Student: Which surface of the target does this nanobody cover?

Tutor: It lies across several strands and adjoining loops of an MmpS family membrane protein from Cytophagia, a face rich in serine and threonine with scattered hydrophobic side chains. The structures and outcomes discussed here are computed, so they are plausible but unconfirmed by measurement.

Student: The target sequence is: MKALAITLITVLTFFTACSSDDDNQVQSKSRTLRYELTGNFSGSNSIAAYTTASGGTVTEQITSLPWNKEITFDSSVAGANLVVSGAGGSLGQQVTMVIKRGGNTLGTPITATVDMSGTFTISSPVIIF

The starting nanobody is: QVQLVESGGGSVQAGGSLRLSCAASGYTENIEDIAWFRQAPGKGDERVAVINRLFGFTNYADSVKGRFTISQDNAKNTVYLQMNSLKPEDTALYYCASKSRIGPNYYETNWGQGTQVTVSS

Folding the sequences together gives this model.
């Protein structure tokens, strides 16, 4: 019934084999990710699904922004991601995700905009260790 | 690429019940949300209820909380709106919309044509 969160983990593990030689030069040093969600979304609840330190998946309710989560991943975990969805917002509200690896911003901020349905979904890329 | 067809509208006395259906066809695997909207005469669109297929949560407008229930039957690709304790103020064209993922953080909205609900006092 809530298999979508499990599906995200399966997709995550399936993609972890993509990188080889170049990954160790820039981004493979730290196994700590920090997710930072900010914005003006006014809905009372959102749900996050993310990869745990041991490679499983959990869901977590987000009751307010800002919301931050920091995870140090076990050596056996090849990659990680985060998906967040929420409802009950207003058209044009925005949610921004910043991802940090070892304290350094990874890539550029990701932004989702709430549409007429009052919903958003925002996804990190798969982060490979 | 997603087609939505509503049914189940009609006329009912105040205090009555109706069940609307929103049947989805086409590329339904990528649908992440289905929502019900209504448009009453002389008013803008009101979001009535939403069901999220990723996490299963629902959300309702304050005006319908406790009276309306959104649900889904994934085997039939159909979302329902059970409307109880209907009031004349619920008279509107009810239509559904889907939000489908078409890329990383990119979505397409598809709209149904609507079904009329009329509640007489």
């Amino acid at each position: 019934m809530k298999a979508l969160a499990i599906t995200l983990i399966t997709v995550l593990t399936f993609f972890t084999a993509c990188s080889s030689d170049d990954d160790n030069q820039v981004q493979s040093k730290s196994r700590t990710l920090r997710y930072e969600l900010t914005g003006n979304f006014s809905g009372s609840n959102s749900i996050a699904a993310y990869t745990t330190a041991s490679g499983g998946t959990v869901t977590e309710q987000i009751t307010s922004l800002p919301w931050n989560k920091e995870i140090t991943f076990d050596s056996s975990v090849a990659g990680a991601n985060l998906v967040v969805s929420g409802a009950g917002g207003s058209l044009g509200q925005q949610v921004t995700m910043v991802i940090k690896r070892g304290g350094n911003t990874l890539g550029t901020p990701i932004t989702a905009t709430v549409d007429m349905s009052g919903t958003f979904t925002i996804s990190s890329p798969v982060i490979i260790f | 690429q997603v087609q939505l067809v509503e049914s189940g509208g009609g006329s009912v006395q105040a205090g009555g019940s109706l069940r609307l259906s929103c049947a989805a066809s086409g590329y339904t695997e990528n649908i992440e949300d289905i929502a019900w909207f209504r448009q009453a005469p002389g008013k803008g669109d009101e979001r009535v209820a939403v069901i999220n297929r990723l996490f299963g949560f629902t959300n309702y407008a304050d005006s319908v909380k406790g009276r309306f229930t959104i649900s889904q039957d994934n085997a039939k690709n159909t979302v329902y709106l059970q409307m109880n304790s209907l009031k004349p103020e619920d008279t509107a064209l009810y239509y559904c919309a889907s939000k489908s993922r078409i890329g990383p953080n990119y979505y397409e909205t598809n709209w149904g044509q609507g079904t009329q609900v009329t509640v007489s006092s």

With each chain numbered sequentially, without an antibody scheme, what does Y107->F in the binder's CDR3 do?

Tutor: It is predicted to improve binding and becomes the baseline, the design that carries forward. Both rings rest on target T121, so the contacts don't explain why removing the hydroxyl helps.

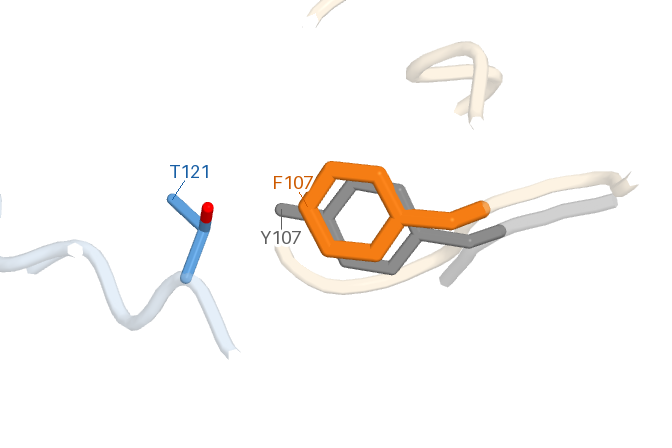
Y107->F beside target T121, with the old side chain gray, the new one orange and the target blue. The close-ups each come from a single predicted structure, whose polar contacts are dashed; a bond that most other predictions lack is treated as absent in the text.

Student: What about N52->I in CDR2?

Tutor: That variant comes out behind in the prediction and is dropped. Asparagine only grazes target S85, while isoleucine packs against S85 and G86. However, binder F57 loses those same partners, suggesting that the two compete for space. Binder E32 also loses its hydrogen bond to target T121.

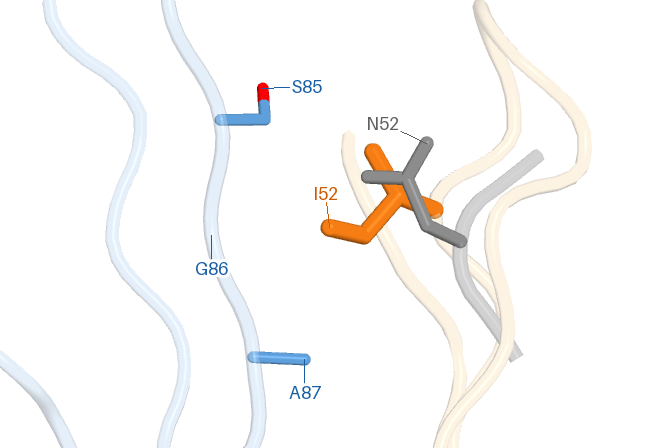
N52->I with target S85, G86 and A87.

Student: And L54->F/F55->V/F57->T/K99->R together?

Tutor: The calculation strongly disfavors them and finds no reliable placement for the binder. In the baseline, which stays, binder F55 and F57 cover target I47 and S85, while K99 forms a salt bridge with target D115 and hydrogen bonds to T119. Arginine keeps the charge but changes the geometry, and two rings vanish, so the cause can't be singled out.

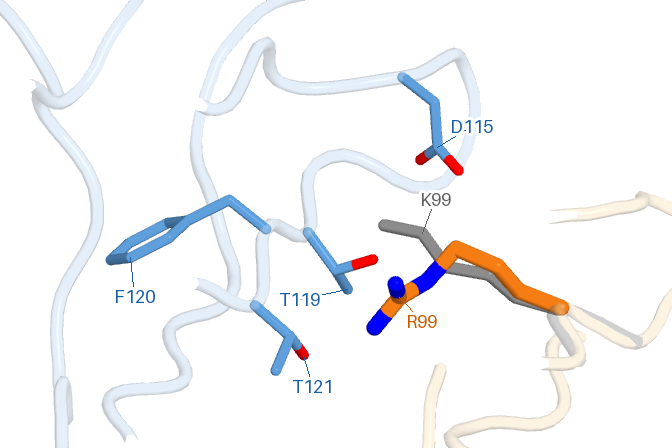
K99->R laid onto the earlier pose, near target D115 and T119.

Student: How does A35->G/N105->D fare?

Tutor: It is predicted to be very harmful and is discarded, with no dependable complex to inspect. Binder A35 only brushes target S117, and N105 hydrogen bonds to the backbone of target S123. Glycine may loosen the nanobody, or aspartate may fail because its side chain cannot donate a hydrogen bond.

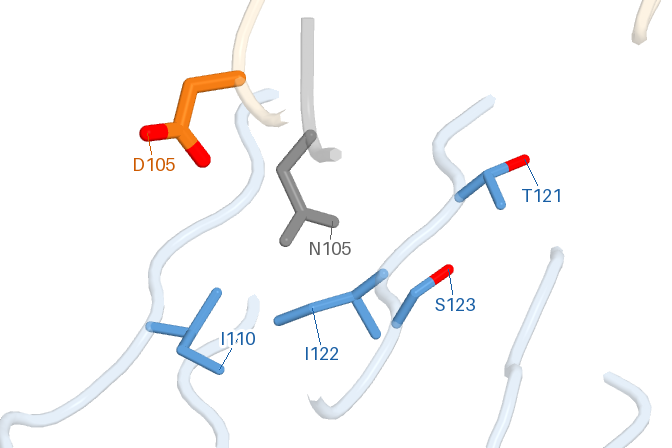
N105->D laid onto the earlier pose, near target I110 and S123.

Student: What happens with P104->L in CDR3?

Tutor: The calculation favors it, and it joins the baseline. Proline has no lasting contact, whereas leucine reaches target S123 and P125. That added packing probably outweighs binder F55 losing touch with target T59.

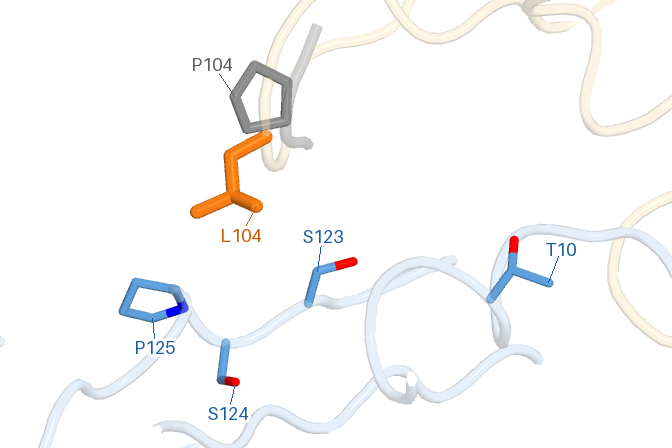
P104->L with target S123, S124 and P125.

Student: And F55->L?

Tutor: It is predicted to impair binding, so F55 stays. Leucine still meets target I47 and S85 but no longer reaches A49. The broader aromatic ring seems to cover this hydrophobic patch better.

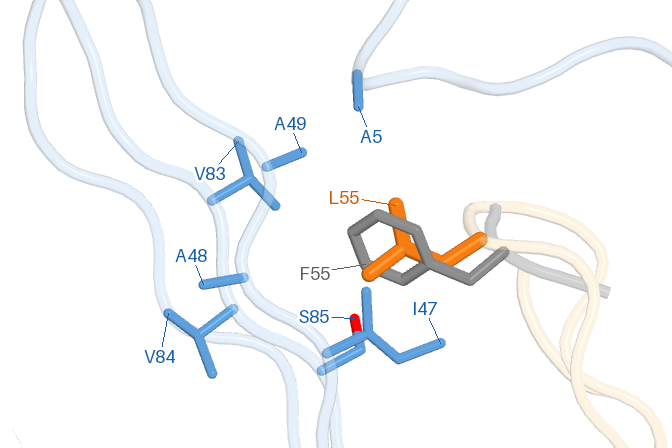
F55->L with target I47, A49 and S85.

Student: What comes of D33->L/K99->Q?

Tutor: This variant falls far behind in the prediction and is set aside without a credible bound arrangement. Both original residues hydrogen bond to target T119, and the lysine pairs with target D115. Leucine has no polar group on its side chain and glutamine no charge, so either could disrupt that network.

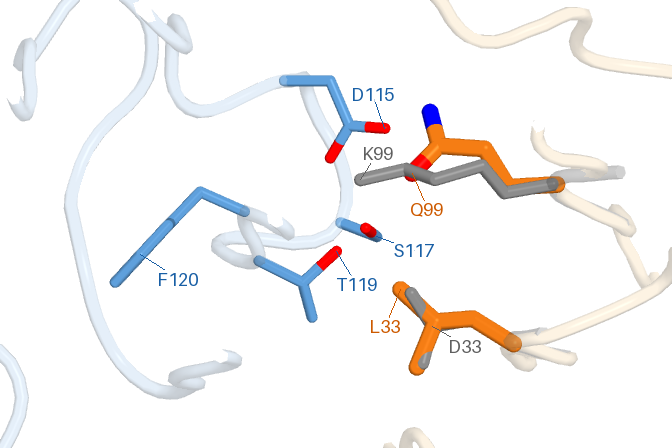
D33->L/K99->Q laid onto the earlier pose, near target D115 and T119.

Student: How about N52->L/R53->E/F55->M/F107->Y?

Tutor: The set is disfavored by the calculation, and the baseline holds. The binder shifts, with L52 packing on target S85, G86, A87 and T119, and Y107 hydrogen bonding to the backbone of target T121. But methionine gives up target A49 and S85 while reaching T59, and binder F57 also loses S85. New contacts evidently needn't make up for displaced ones.

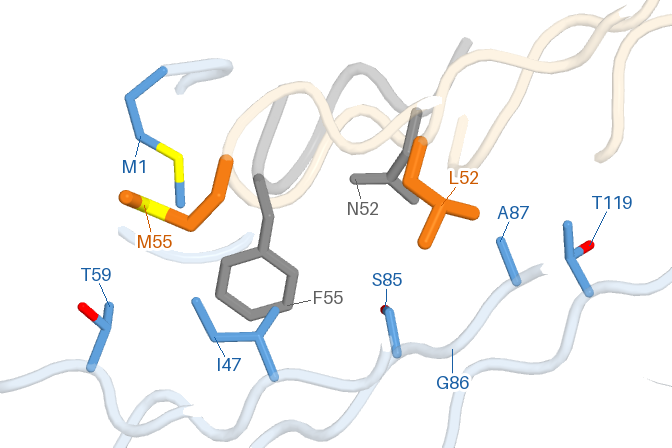
N52->L/F55->M with target I47, T59, S85 and T119.

Student: What does L54->Q do?

Tutor: It is predicted to be harmless but no real help, so it isn't kept. Leucine merely skims target V83, S85 and T121, and glutamine scarcely reaches target A5. There is probably little at stake in such light contacts.

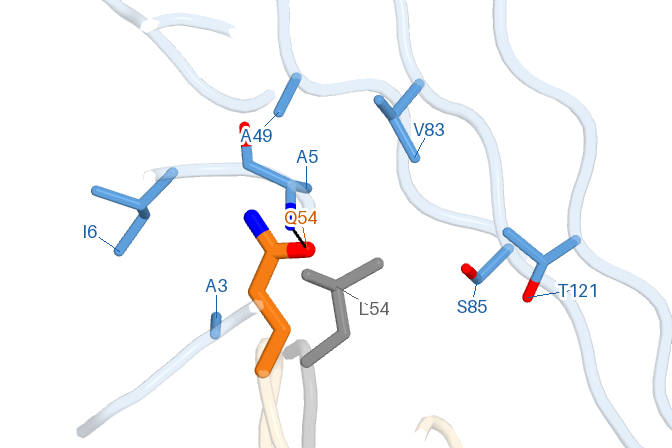
L54->Q with target A5, V83, S85 and T121.

Student: And V50->Y/F57->G/K99->N/R101->T?

Tutor: Predicted binding is severely impaired, with no trustworthy pose, and the variant is dropped. In the baseline, binder V50 sits against target S117 and R101 hydrogen bonds to target S123. Both change, while the F57 ring and the charge facing target D115 disappear, so several losses may add up.

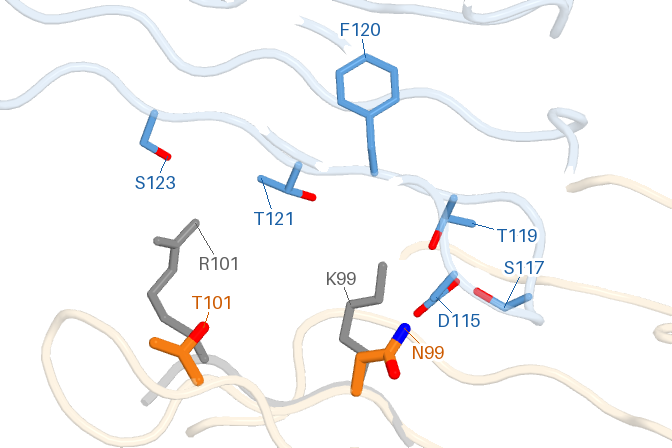
K99->N/R101->T laid onto the earlier pose, near target D115, T119 and S123.

Student: What about N52->I/F57->L?

Tutor: The pair comes out ahead in the prediction and becomes the baseline. Binder I52 packs against target S85, G86 and T119. Binder L57 keeps target G86 and A87, adds N45, and leaves I47 and S85. Since N52->I alone is disfavored, the smaller leucine plausibly makes room for isoleucine, though F57->L may also help in its own right.

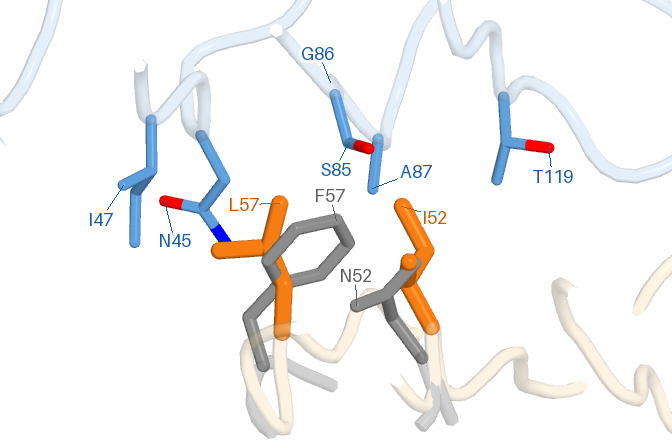
N52->I/F57->L with target N45, S85, G86, A87 and T119.

Student: How does E32->V/L54->R/S100->T/G103->A do?

Tutor: It is predicted to be helpful, and all four substitutions carry forward. Valine keeps the packing on target T121 without glutamate's hydrogen bond, and arginine lies against target V83, as leucine does by this stage. Binder positions 100 and 103 have no persistent contact before or after. The contacts don't account for the gain.

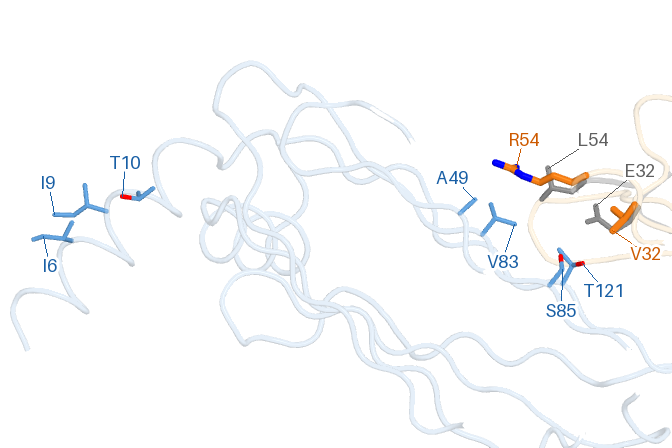
E32->V/L54->R with target V83, S85 and T121.

Student: And D33->S/I52->H/T100->V/L104->I?

Tutor: This combination is predicted to be harmful and isn't adopted. Serine loses aspartate's hydrogen bond to target T119, and I104 keeps target S123 but misses P125. Histidine gains a hydrogen bond to the backbone of target G86, apparently too little to compensate.

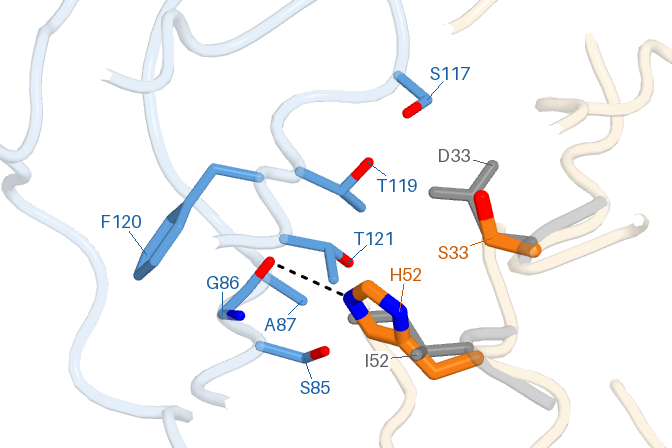
D33->S/I52->H with target S85, G86 and T119.

Student: What is the result of F55->L/T58->N/K99->N/N105->Y?

Tutor: It is heavily disfavored by the calculation, which cannot place the binder with confidence, so nothing carries forward. F55->L is already unfavorable alone. The variant also removes the charge paired with target D115 and replaces the asparagine that contacts target I110 and S123. Binder T58 hardly meets target A87, so it seems a less likely cause.

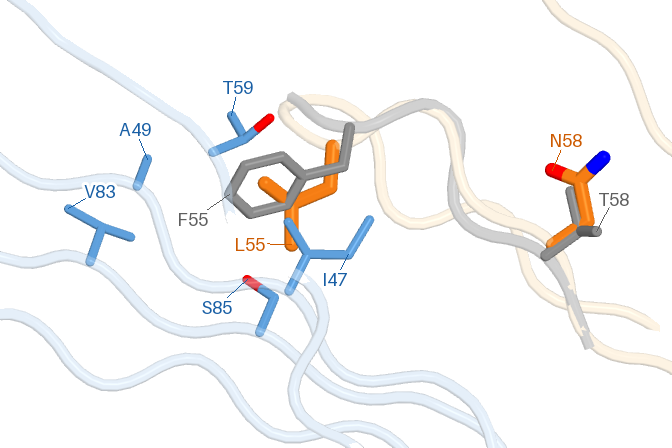
F55->L/T58->N laid onto the earlier pose, near target I47, A49 and S85.

Student: What does F107->Y do by itself on this baseline?

Tutor: It comes out about level in the prediction, and F107 stays. Tyrosine exchanges packing on target T121 for a hydrogen bond to its backbone, while binder L104 loses target S123. Phenylalanine's earlier advantage thus seems to depend on the surrounding sequence.

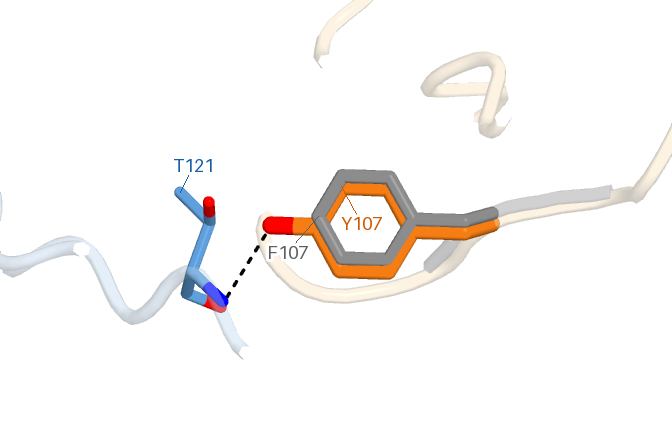
F107->Y with target T121.

Student: How about I52->L/T100->V/L104->I/Y106->G?

Tutor: These substitutions are predicted to impair binding and are left out. Binder L52 retains target T119 but loses S85 and G86, and I104 only grazes target S123 through P125. Leucine and isoleucine are the same size, so branching may matter. Binder positions 100 and 106 lack steady contacts, though changing them could alter the loop.

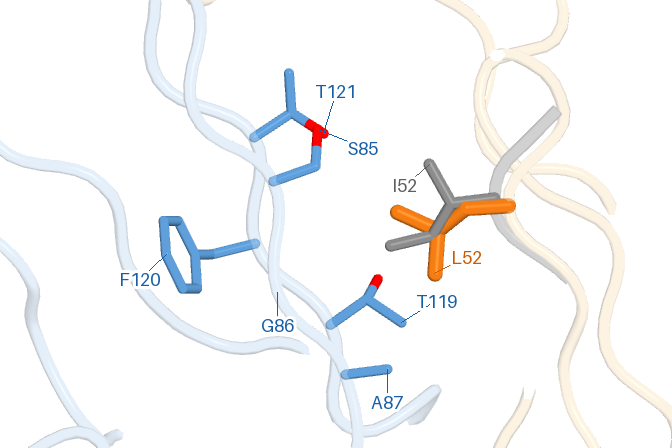
I52->L with target S85, G86 and T119.

Student: And L57->Y/K99->E?

Tutor: The prediction puts it far behind the baseline, and it is dropped with no convincing complex. Glutamate would set a negative charge beside target D115, probably turning attraction into repulsion. Tyrosine might also crowd the spot where leucine meets target G86 and A87.

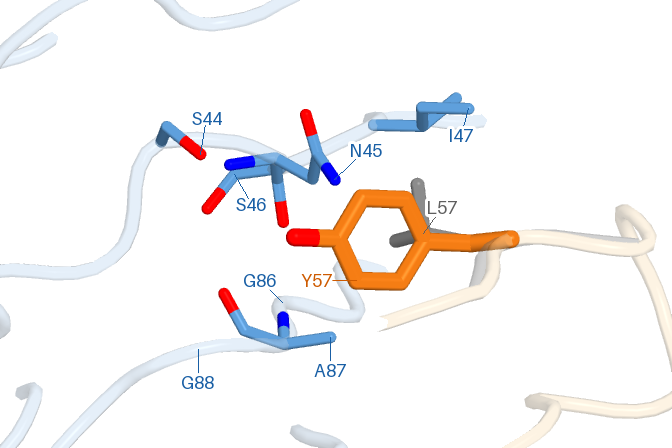
L57->Y laid onto the earlier pose, near target N45, G86 and A87.

Student: What about L57->I?

Tutor: Predicted binding is essentially unchanged, and L57 remains. Isoleucine trades target G86 and A87 for N45, I47 and S85, apparently an even exchange.

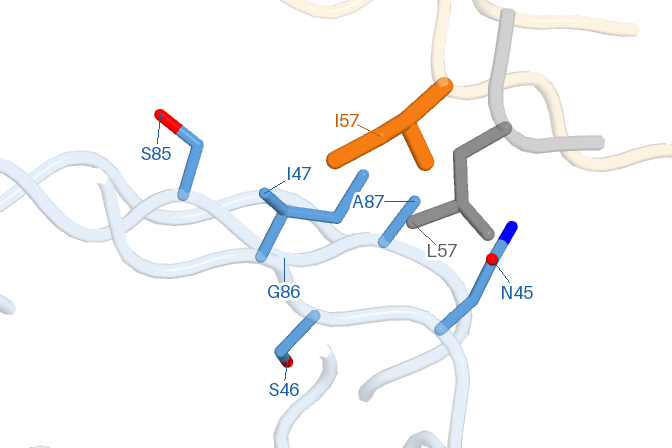
L57->I with target N45, I47, S85, G86 and A87.

Student: Which design is best overall?

Tutor: The one carrying E32->V/N52->I/L54->R/F57->L/S100->T/G103->A/P104->L/Y107->F. It comes out far ahead of the start in the prediction, with a confidently modelled interface.

Its sequence is: QVQLVESGGGSVQAGGSLRLSCAASGYTENIVDIAWFRQAPGKGDERVAVIIRRFGLTNYADSVKGRFTISQDNAKNTVYLQMNSLKPEDTALYYCASKTRIALNYFETNWGQGTQVTVSS

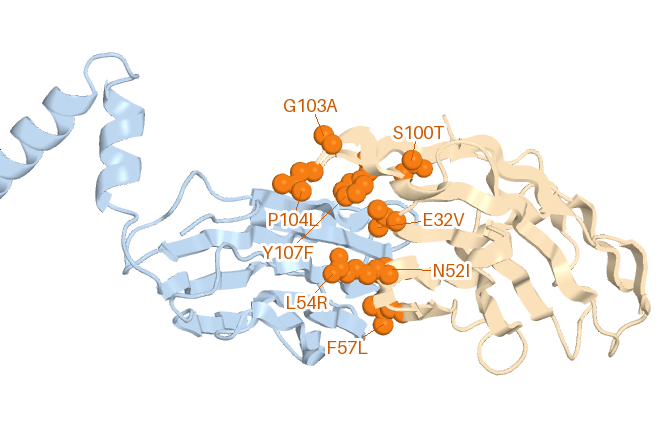
The whole final complex, with the target pale blue, the binder pale orange and side chains that differ from the start as orange spheres.

Student: So what does this target want from a binder?

Tutor: The predictions favor a polar anchor surrounded by well-fitted hydrophobic side chains. The anchor is binder K99, pairing with target D115 and joining binder D33 in hydrogen bonding to target T119. Binder N105 adds a bond to the backbone of target S123. Every variant replacing one of these three fares worse, though always alongside other substitutions, so their individual importance is inferred.

Around them, the calculation favors aromatic F55 over target I47 and A49, leucine at binder 104 reaching target P125, and isoleucine at binder 52 on target S85 and G86, provided binder 57 is leucine or isoleucine. Either phenylalanine or tyrosine at binder 107 suits target T121 in the final setting. The binder's framework residues F37 and W111 cover target M116, but no variant tests them.

The predictions argue against removing or reversing the charge at binder 99, giving up the ring at 55, or pairing I52 with a bulky F57. Neighboring side chains are best judged together, since one can gain contacts at the other's expense.